# Side-chain swaps in a nanobody against a CRISPR polymerase domain protein

The target is a minimal CRISPR polymerase domain-containing protein from an unclassified Flavobacterium.

Target sequence: MHNIYIRIDCDNVGDKIEFALYNDDPETAQKISDSIKINIKWLIDNMNQISKGKVLLIGSDDILFETNEEFFNIQKLENLRQEFFMKTNITLSIGVGISIIDALTNLNIAKISGKNRIILNRHSL

Starting nanobody, numbered sequentially along the chain: EVQLVESGGGLVQTGDSLRLSCAASGSSSIIRSMAWFRQAPGKQRELVARVYLLGSIKYADFAKVRFTISRDTAKQTVYLQMSSLRPEDTAVYYCAVDAGGVRYWGQGTQVTVSS

Predicted structure:
């Protein structure tokens, strides 16, 4: 058994906030920021429910999560990614790997491949 | 529906080796794990070994030293290499695949180890 690492990043948050500001609507910009904060917590809670893992890093719009592969379910992670979008209108890019470096590398591949996806080391999804 | 084709069982002597194979086909869902179970006469079916999507492996205690599970993901095939076989390893060995929240079973292959 080995640990796996899940690196999650919210896509284009700065752009969405700037768009609201260019429309003279700082109230919407604040609502976007607040919504991300609330829904990152929701995401962490759901990640904890589907695994016996732990959060290694919490940023304002990103997470690093560690779990054992026995408890990892890629379909449940994909469902959470889609549900986060339904709740926030913000997509997630996600990298999964057998080391932190692998997860970071896969996140970067997700971003340069068009964002809004999960990339794994073992055969592309 | 996932279809499983097992092969490699048979009659061998104590100390021999044997390799079991199981090929999976027909899955529209991602295969989360592939595994071998065994069932000896009069006993409950028990896990021998399991391999997960990203390559983690779990062995039963009795299998850790003498058995090796491996996977060819391109062929969606799982193998069980059994070494130093003993009469107590005599059982029907079943392939199992977890996909889409469902576990699928092969029909089983008999392994018989004589003294």
């Amino acid at each position: 058994m080995h640990n796996i690492y899940i690196r999650i990043d919210c896509d284009n948050v700065g752009d969405k906030i700037e768009f609201a500001l260019y429309n003279d609507d700082p109230e919407t910009a604040q609502k976007i920021s607040d919504s991300i904060k609330i829904n990152i917590k929701w995401l962490i809670d759901n990640m904890n429910q589907i695994s016996k893992g732990k959060v290694l890093l919490i940023g304002s719009d990103d997470i690093l999560f560690e779990t054992n592969e026995e408890f990892f379910n890629i379909q449940k992670l994909e469902n959470l990614r889609q549900e986060f979008f339904m709740k926030t209108n913000i997509t997630l890019s996600i990298g999964v790997g057998i080391s932190i470096i692998d997860a970071l590398t896969n996140l970067n591949i997700a971003k340069i491949s068009g964002k809004n996806r999960i990339i794994l080391n073992r055969h592309s999804l | 529906e996932v279809q499983l084709v097992e092969s490699g069982g048979g009659l061998v002597q104590t100390g021999d080796s044997l390799r079991l194979s199981c090929a999976a086909s027909g899955s529209s869902s991602i295969i989360r794990s592939m595994a071998w179970f065994r069932q000896a006469p009069g006993k409950q079916r028990e896990l021998v070994a399991r391999v997960y999507l990203l390559g983690s492996i779990k062995y039963a205690d009795f299998a850790k030293v003498r058995f090796t599970i491996s996977r060819d993901t391109a062929k969606q095939t799982v193998y069980l290499q059994m070494s130093s076989l003993r009469p107590e390893d005599t059982a029907v060995y079943y392939c199992a695949v977890d996909a889409g929240g469902v576990r699928y079973w092969g029909q089983g292959t008999q392994v018989t180890v004589s003294s």

Every structure and outcome here came from computational prediction, and none was measured in an assay.

## 1. Y52R

The first variant replaced the binder's Tyr52, in CDR2, with arginine. The starting design had no reliable pose, so the tyrosine's contacts were unknown. Predicted affinity went down. The variant could not be placed confidently either, leaving no structural explanation.

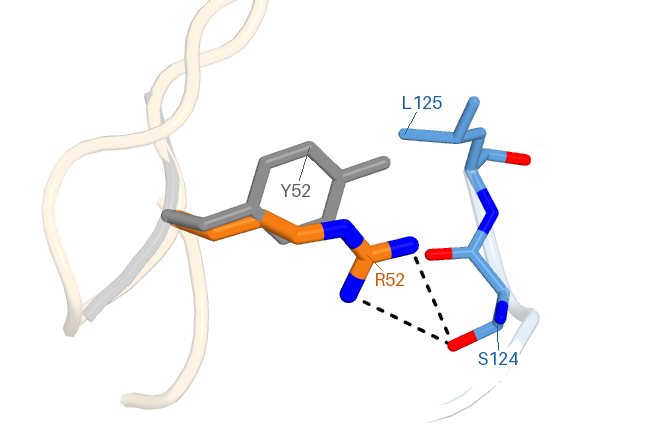
Y52R near target Ser124 and Leu125, with the old binder laid onto the new pose; old side chains are gray, new ones orange and target residues blue. Here and below, any dashes link polar atoms that lie close in one sampled model; some don't hold up in repeat predictions, and the text doesn't count them.

## 2. L54I

Leu54, also in CDR2 and without known contacts, became its isomer isoleucine. The swap hurt predicted binding. The pose remained uncertain, and the starting design stayed the parent.

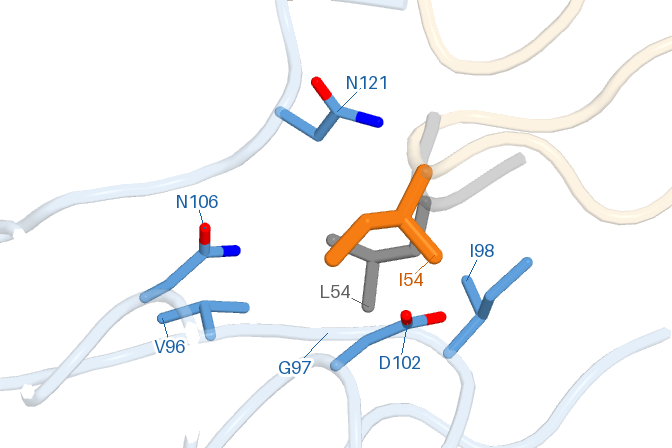
L54I near target Val96, Ile98 and Asn121, with the old binder laid onto the new pose.

## 3. L54F and G55S

Leu54 became phenylalanine and its neighbor Gly55 became serine; neither had established contacts. Together the swaps seemed to help predicted binding greatly, and this variant became the parent.

A confident pose emerged. Phe54 packed against target Ile4 and Val96, both on strands, and against Glu69, Phe72, Ile98, Leu120, Asn121 and Ser124. Its backbone hydrogen-bonded to His2 and Glu69, while Ser55 only grazed those two residues. The ring plausibly anchored the loop in a largely hydrophobic pocket, although this variant could not separate the two swaps.

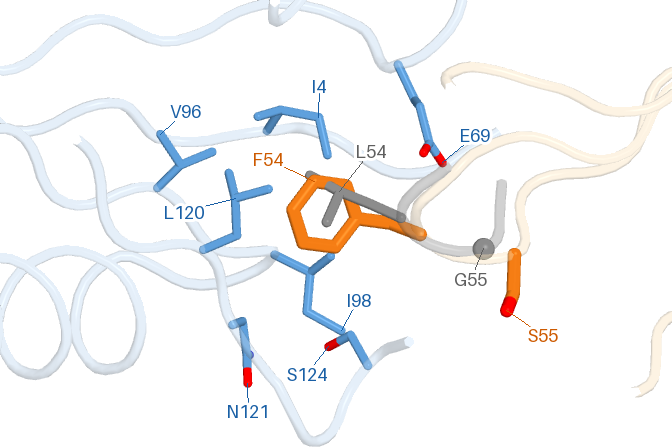
L54F and G55S with target Ile4, Glu69, Val96, Ile98 and Leu120.

## 4. F54Y

The binder's Phe54, seated in that pocket, gained a hydroxyl. The variant was predicted to underperform the parent. Tyr54 hydrogen-bonded to the backbone of target Asn121 but lost Phe72, Val96, Leu120, Ser124 and the backbone bond to His2. Elsewhere, binder Ile30 reached target Arg122. Accommodating the polar hydroxyl probably cost more packing than its bond repaid.

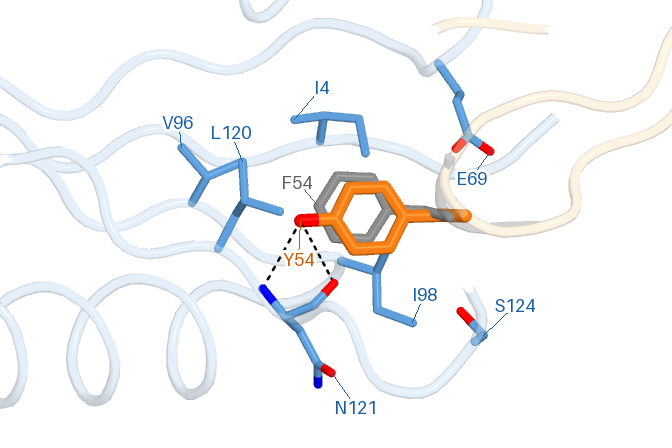
F54Y with target Ile4, Glu69, Val96, Ile98 and Asn121.

## 5. G101E

Gly101, in CDR3, had only brushed target Gln75 and was swapped for glutamate. Predicted affinity went up, making this the new parent.

Glu101 packed against Gln75 and hydrogen-bonded to Asn79, both helical residues. The binder's Arg32 gained packing on target Ile74 but lost hydrogen bonds to the backbones of Glu70 and Phe72. A long polar side chain likely reached partners that glycine could not.

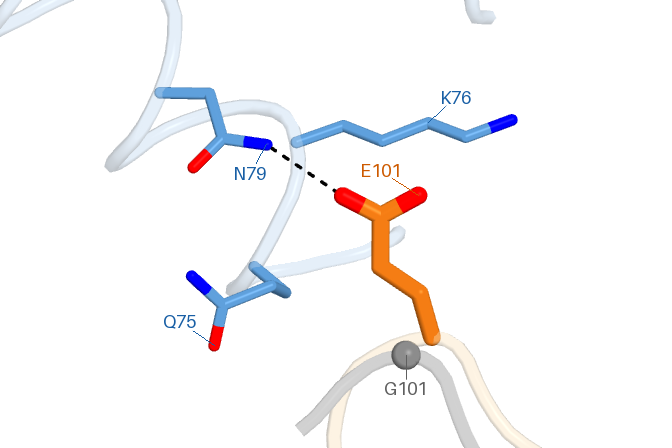
G101E with target Gln75, Lys76 and Asn79.

## 6. Y52N

In the parent, the binder's Tyr52 lay against target Met1, Glu69 and Glu70. Swapping it for asparagine severely hurt predicted binding. No dependable pose remained, suggesting that a small amide could not replace the ring's broad packing surface.

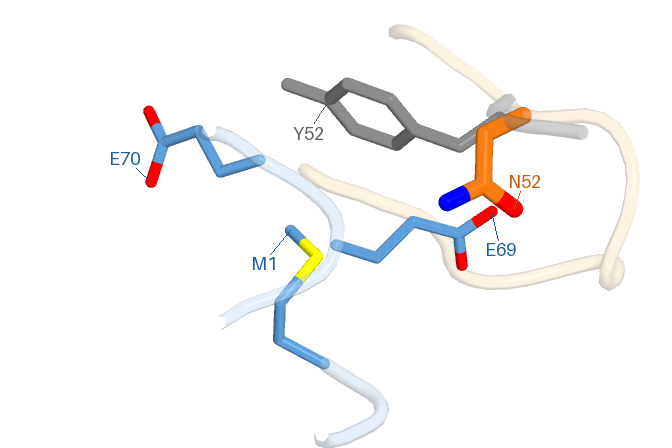
Y52N near target Met1, Glu69 and Glu70, with the variant laid onto the parent's pose.

## 7. S56N

Ser56, in CDR2, packed on target Met1 and Glu69. It hydrogen-bonded to the His2 backbone, and to Glu69 through both side chain and backbone. Changing it to asparagine seemed to hurt predicted binding.

Asn56 kept the side-chain bonds and added packing on His2, but lost its backbone bond to Glu69. Binder Phe54 also lost contact with Phe72 and Asn121, so the larger residue may have nudged the loop out of position.

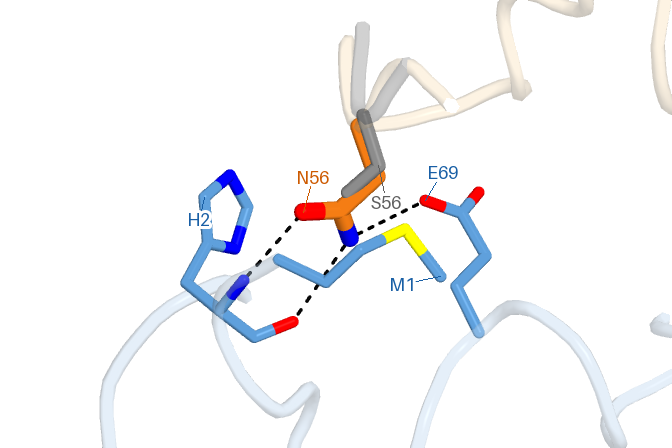
S56N with target Met1, His2 and Glu69.

## 8. L53F and S56G

Leu53, in CDR2, became phenylalanine, and Ser56 became glycine. The leucine had packed on target Leu125 and made a backbone bond to Glu69, while the serine had engaged Met1, His2 and Glu69. The variant fell short of the parent in prediction.

Phe53 kept its backbone bond but traded Leu125 for Leu120. Gly56 retained only its backbone bond to Glu69. Losing serine's hydroxyl is a plausible cause, but either swap could have been responsible.

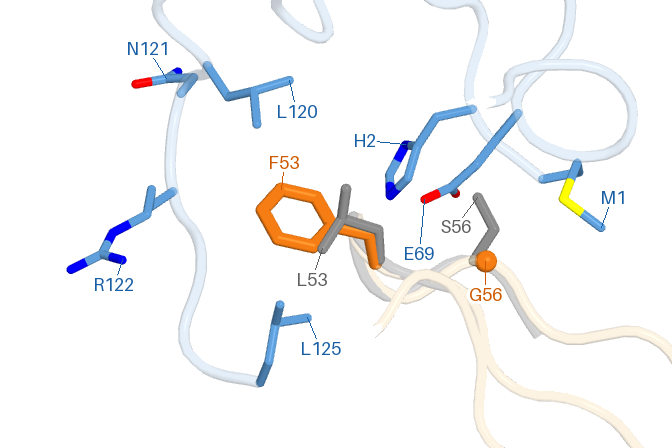
L53F and S56G with target Met1, His2, Glu69, Leu120 and Leu125.

## 9. S55A

The binder's Ser55, which skimmed target His2, Glu69 and Leu125, became alanine. Predicted affinity stayed about flat, and the parent was kept. Ala55 still lightly touched His2 and Glu69, so the hydroxyl apparently contributed little.

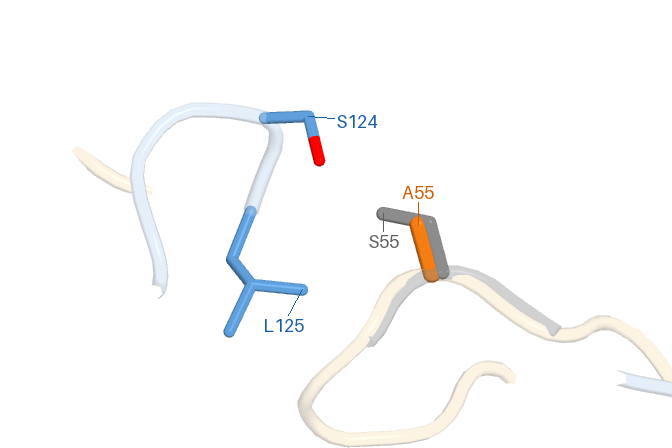
S55A near target Ser124 and Leu125.

## 10. F54I

Isoleucine replaced the binder's Phe54, which had packed among target Ile4, Glu69, Phe72, Val96, Ile98 and Asn121. This badly hurt predicted binding, and the confident pose vanished. With Ser55 still present, the result isolated the importance of Phe54. Hydrophobicity alone seemed insufficient: the pocket probably needed a large, flat ring.

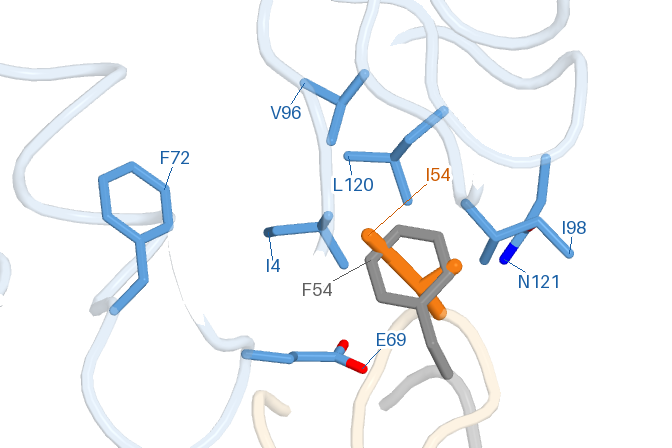
F54I with target Ile4, Phe72, Val96, Ile98 and Leu120.

## 11. R32I

Arg32, in CDR1, rested against target Asn73 and Ile74. Its change to isoleucine appeared to weaken modelled binding. Ile32 kept Asn73 but lost Ile74, perhaps because it had neither arginine's reach nor a polar group to engage that residue another way.

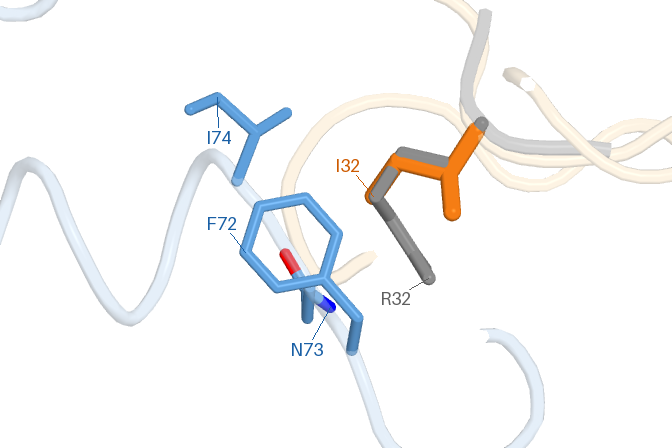
R32I with target Phe72, Asn73 and Ile74.

## 12. L53I

The binder's Leu53, packed on target Leu125 and backbone-bonded to Glu69, became isoleucine. The variant was predicted to underperform the parent. The backbone bond survived, but the side chain moved from Leu125 to Arg122. Leucine's shape may have suited Leu125 better; the earlier phenylalanine had also lost that contact.

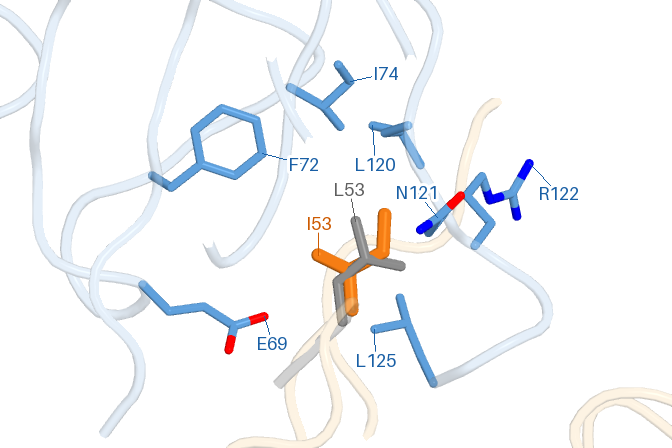
L53I with target Glu69, Arg122 and Leu125.

## 13. Y52I

The binder's Tyr52, lying against target Met1, Glu69 and Glu70, was swapped for isoleucine. Predicted affinity dropped sharply, and the pose became unreliable. Neither a small polar residue nor a branched hydrophobic one had substituted for tyrosine, which pointed to a need for its size and shape.

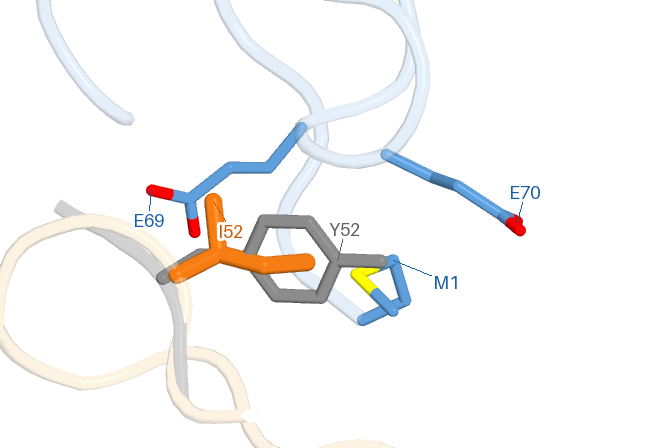
Y52I near target Met1, Glu69 and Glu70, with the variant laid onto the parent's pose.

## 14. I30K

Ile30, in CDR1, packed on target Ile74 and was swapped for lysine. The swap greatly hurt predicted binding.

Lys30 lay against Gln75 instead. Although binder Ser56 gained a hydrogen bond to His2, Arg32 lost its packing on Ile74 and Glu101 lost its packing on Gln75. Putting a charge at a hydrophobic contact probably unsettled both CDR1 and CDR3.

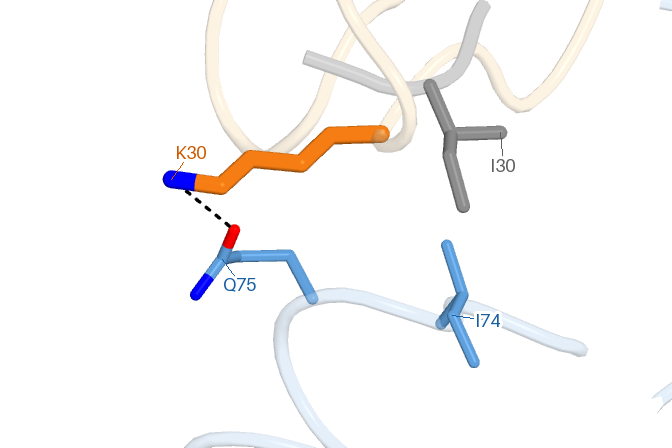
I30K with target Ile74 and Gln75.

## 15. S55I

The binder's Ser55, in glancing contact with target His2, Glu69 and Leu125, became isoleucine. The change looked very damaging in prediction, and no trustworthy pose remained. Since alanine had been tolerated, bulk or branching near the backbone likely disturbed the loop beside Phe54.

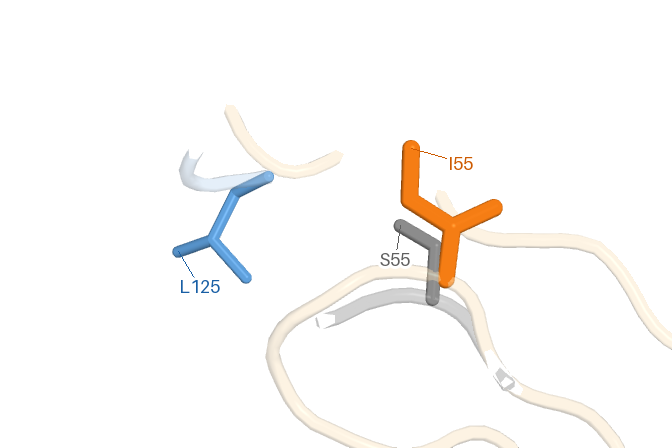
S55I near target Leu125, with the variant laid onto the parent's pose.

## 16. R32N

The binder's Arg32, packed against target Asn73 and Ile74, became asparagine. The variant was predicted to outperform the parent and took its place.

Asn32 kept the Asn73 packing and hydrogen-bonded to the Ile74 backbone, which isoleucine's side chain could not have done. Binder Leu53 now packed on Ile74, Gly100 made a backbone bond to Asn73, and Glu101 reached Lys76. The compact amide may have let all three CDRs settle closer.

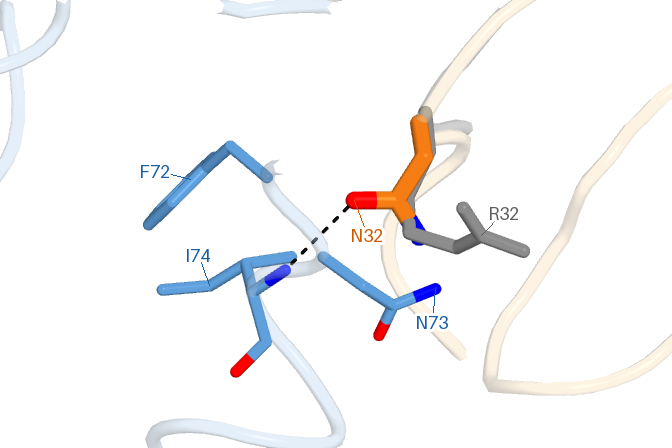
R32N with target Phe72, Asn73 and Ile74.

## 17. Y52D and S55T

The binder's Tyr52, packed on target Met1, Glu69 and Glu70, became aspartate. Ser55, just touching His2 and Glu69, became threonine. Predicted affinity fell steeply, and the pose could no longer be trusted.

Aspartate removed the ring and presumably placed a negative charge near two glutamates, while threonine branches near the backbone as isoleucine does. Either could have caused the loss.

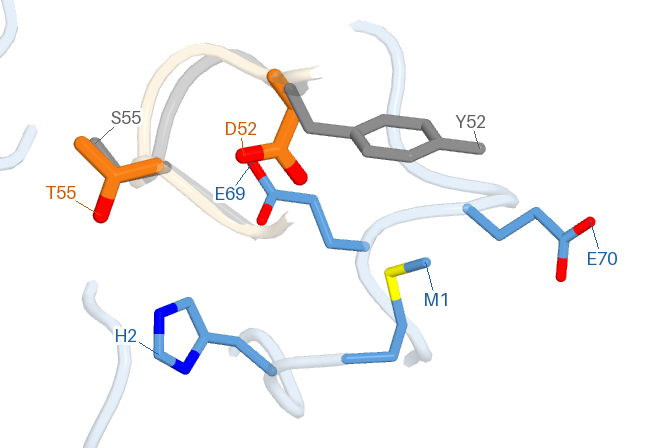
Y52D and S55T near target Met1, His2, Glu69 and Glu70, with the variant laid onto the parent's pose.

## 18. E101Y

The binder's Glu101, which packed on target Gln75 and Lys76 and hydrogen-bonded to Asn79, became tyrosine. This hurt predicted binding.

Tyr101 packed on Gln75 and Asn79 and kept the hydrogen bond, but lost Lys76. Binder Gly100 also lost its bond to Asn73. Glutamate's flexibility and negative charge probably suited this lysine-bearing helix better.

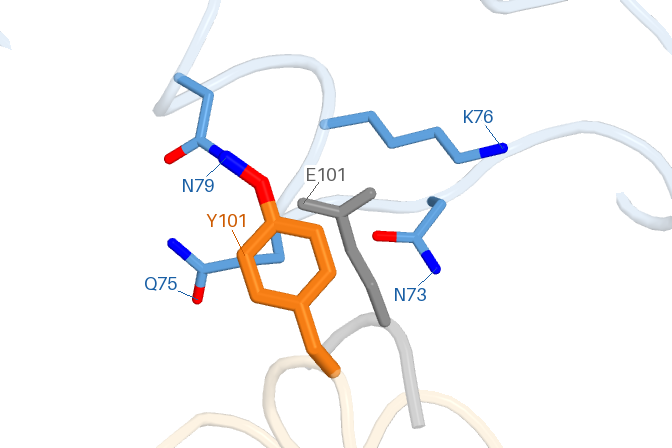
E101Y with target Asn73, Gln75, Lys76 and Asn79.

## The best design

Variant 16, carrying R32N, L54F, G55S and G101E, was the best overall. It had a confident modelled interface and far better predicted binding than the start.

Final sequence: EVQLVESGGGLVQTGDSLRLSCAASGSSSIINSMAWFRQAPGKQRELVARVYLFSSIKYADFAKVRFTISRDTAKQTVYLQMSSLRPEDTAVYYCAVDAGEVRYWGQGTQVTVSS

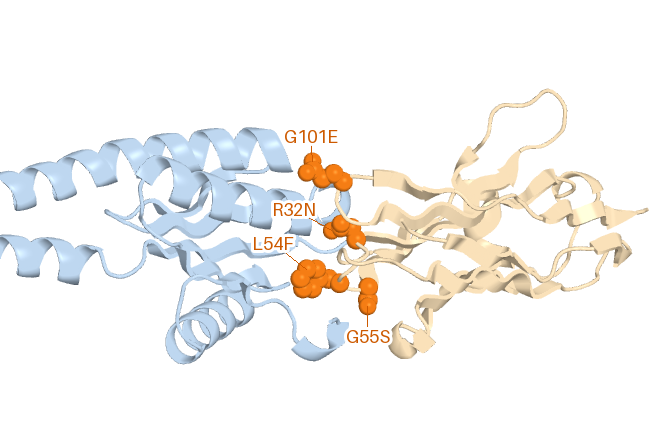
The final complex, with the target pale blue, the binder pale orange and the changed side chains as orange spheres.

## What this target wants from a binder

The predictions favored an interface centered on CDR2. Binder Phe54 filled the pocket formed by target Ile4, Phe72, Val96, Ile98 and Leu120, and Tyr52 covered Met1, Glu69 and Glu70. Leu53 packed on Ile74 and Leu125, and the small, polar Ser56 bonded to His2 and Glu69. Position 55 did best with serine or alanine. Binder Lys58 formed a salt bridge with target Glu70, though it was never varied.

Along the target's stretch from Asn73 to Asn79, the predictions favored hydrophobic Ile30 against Ile74, a short amide at position 32 bonding to the Ile74 backbone, and glutamate at 101 beside Gln75, Lys76 and Asn79.

They argued most strongly against removing the ring at 52 or 54, adding branched bulk at 55, or putting lysine at 30. Smaller penalties came with tyrosine at 54 or 101, isoleucine at 32 or 53, and asparagine at 56.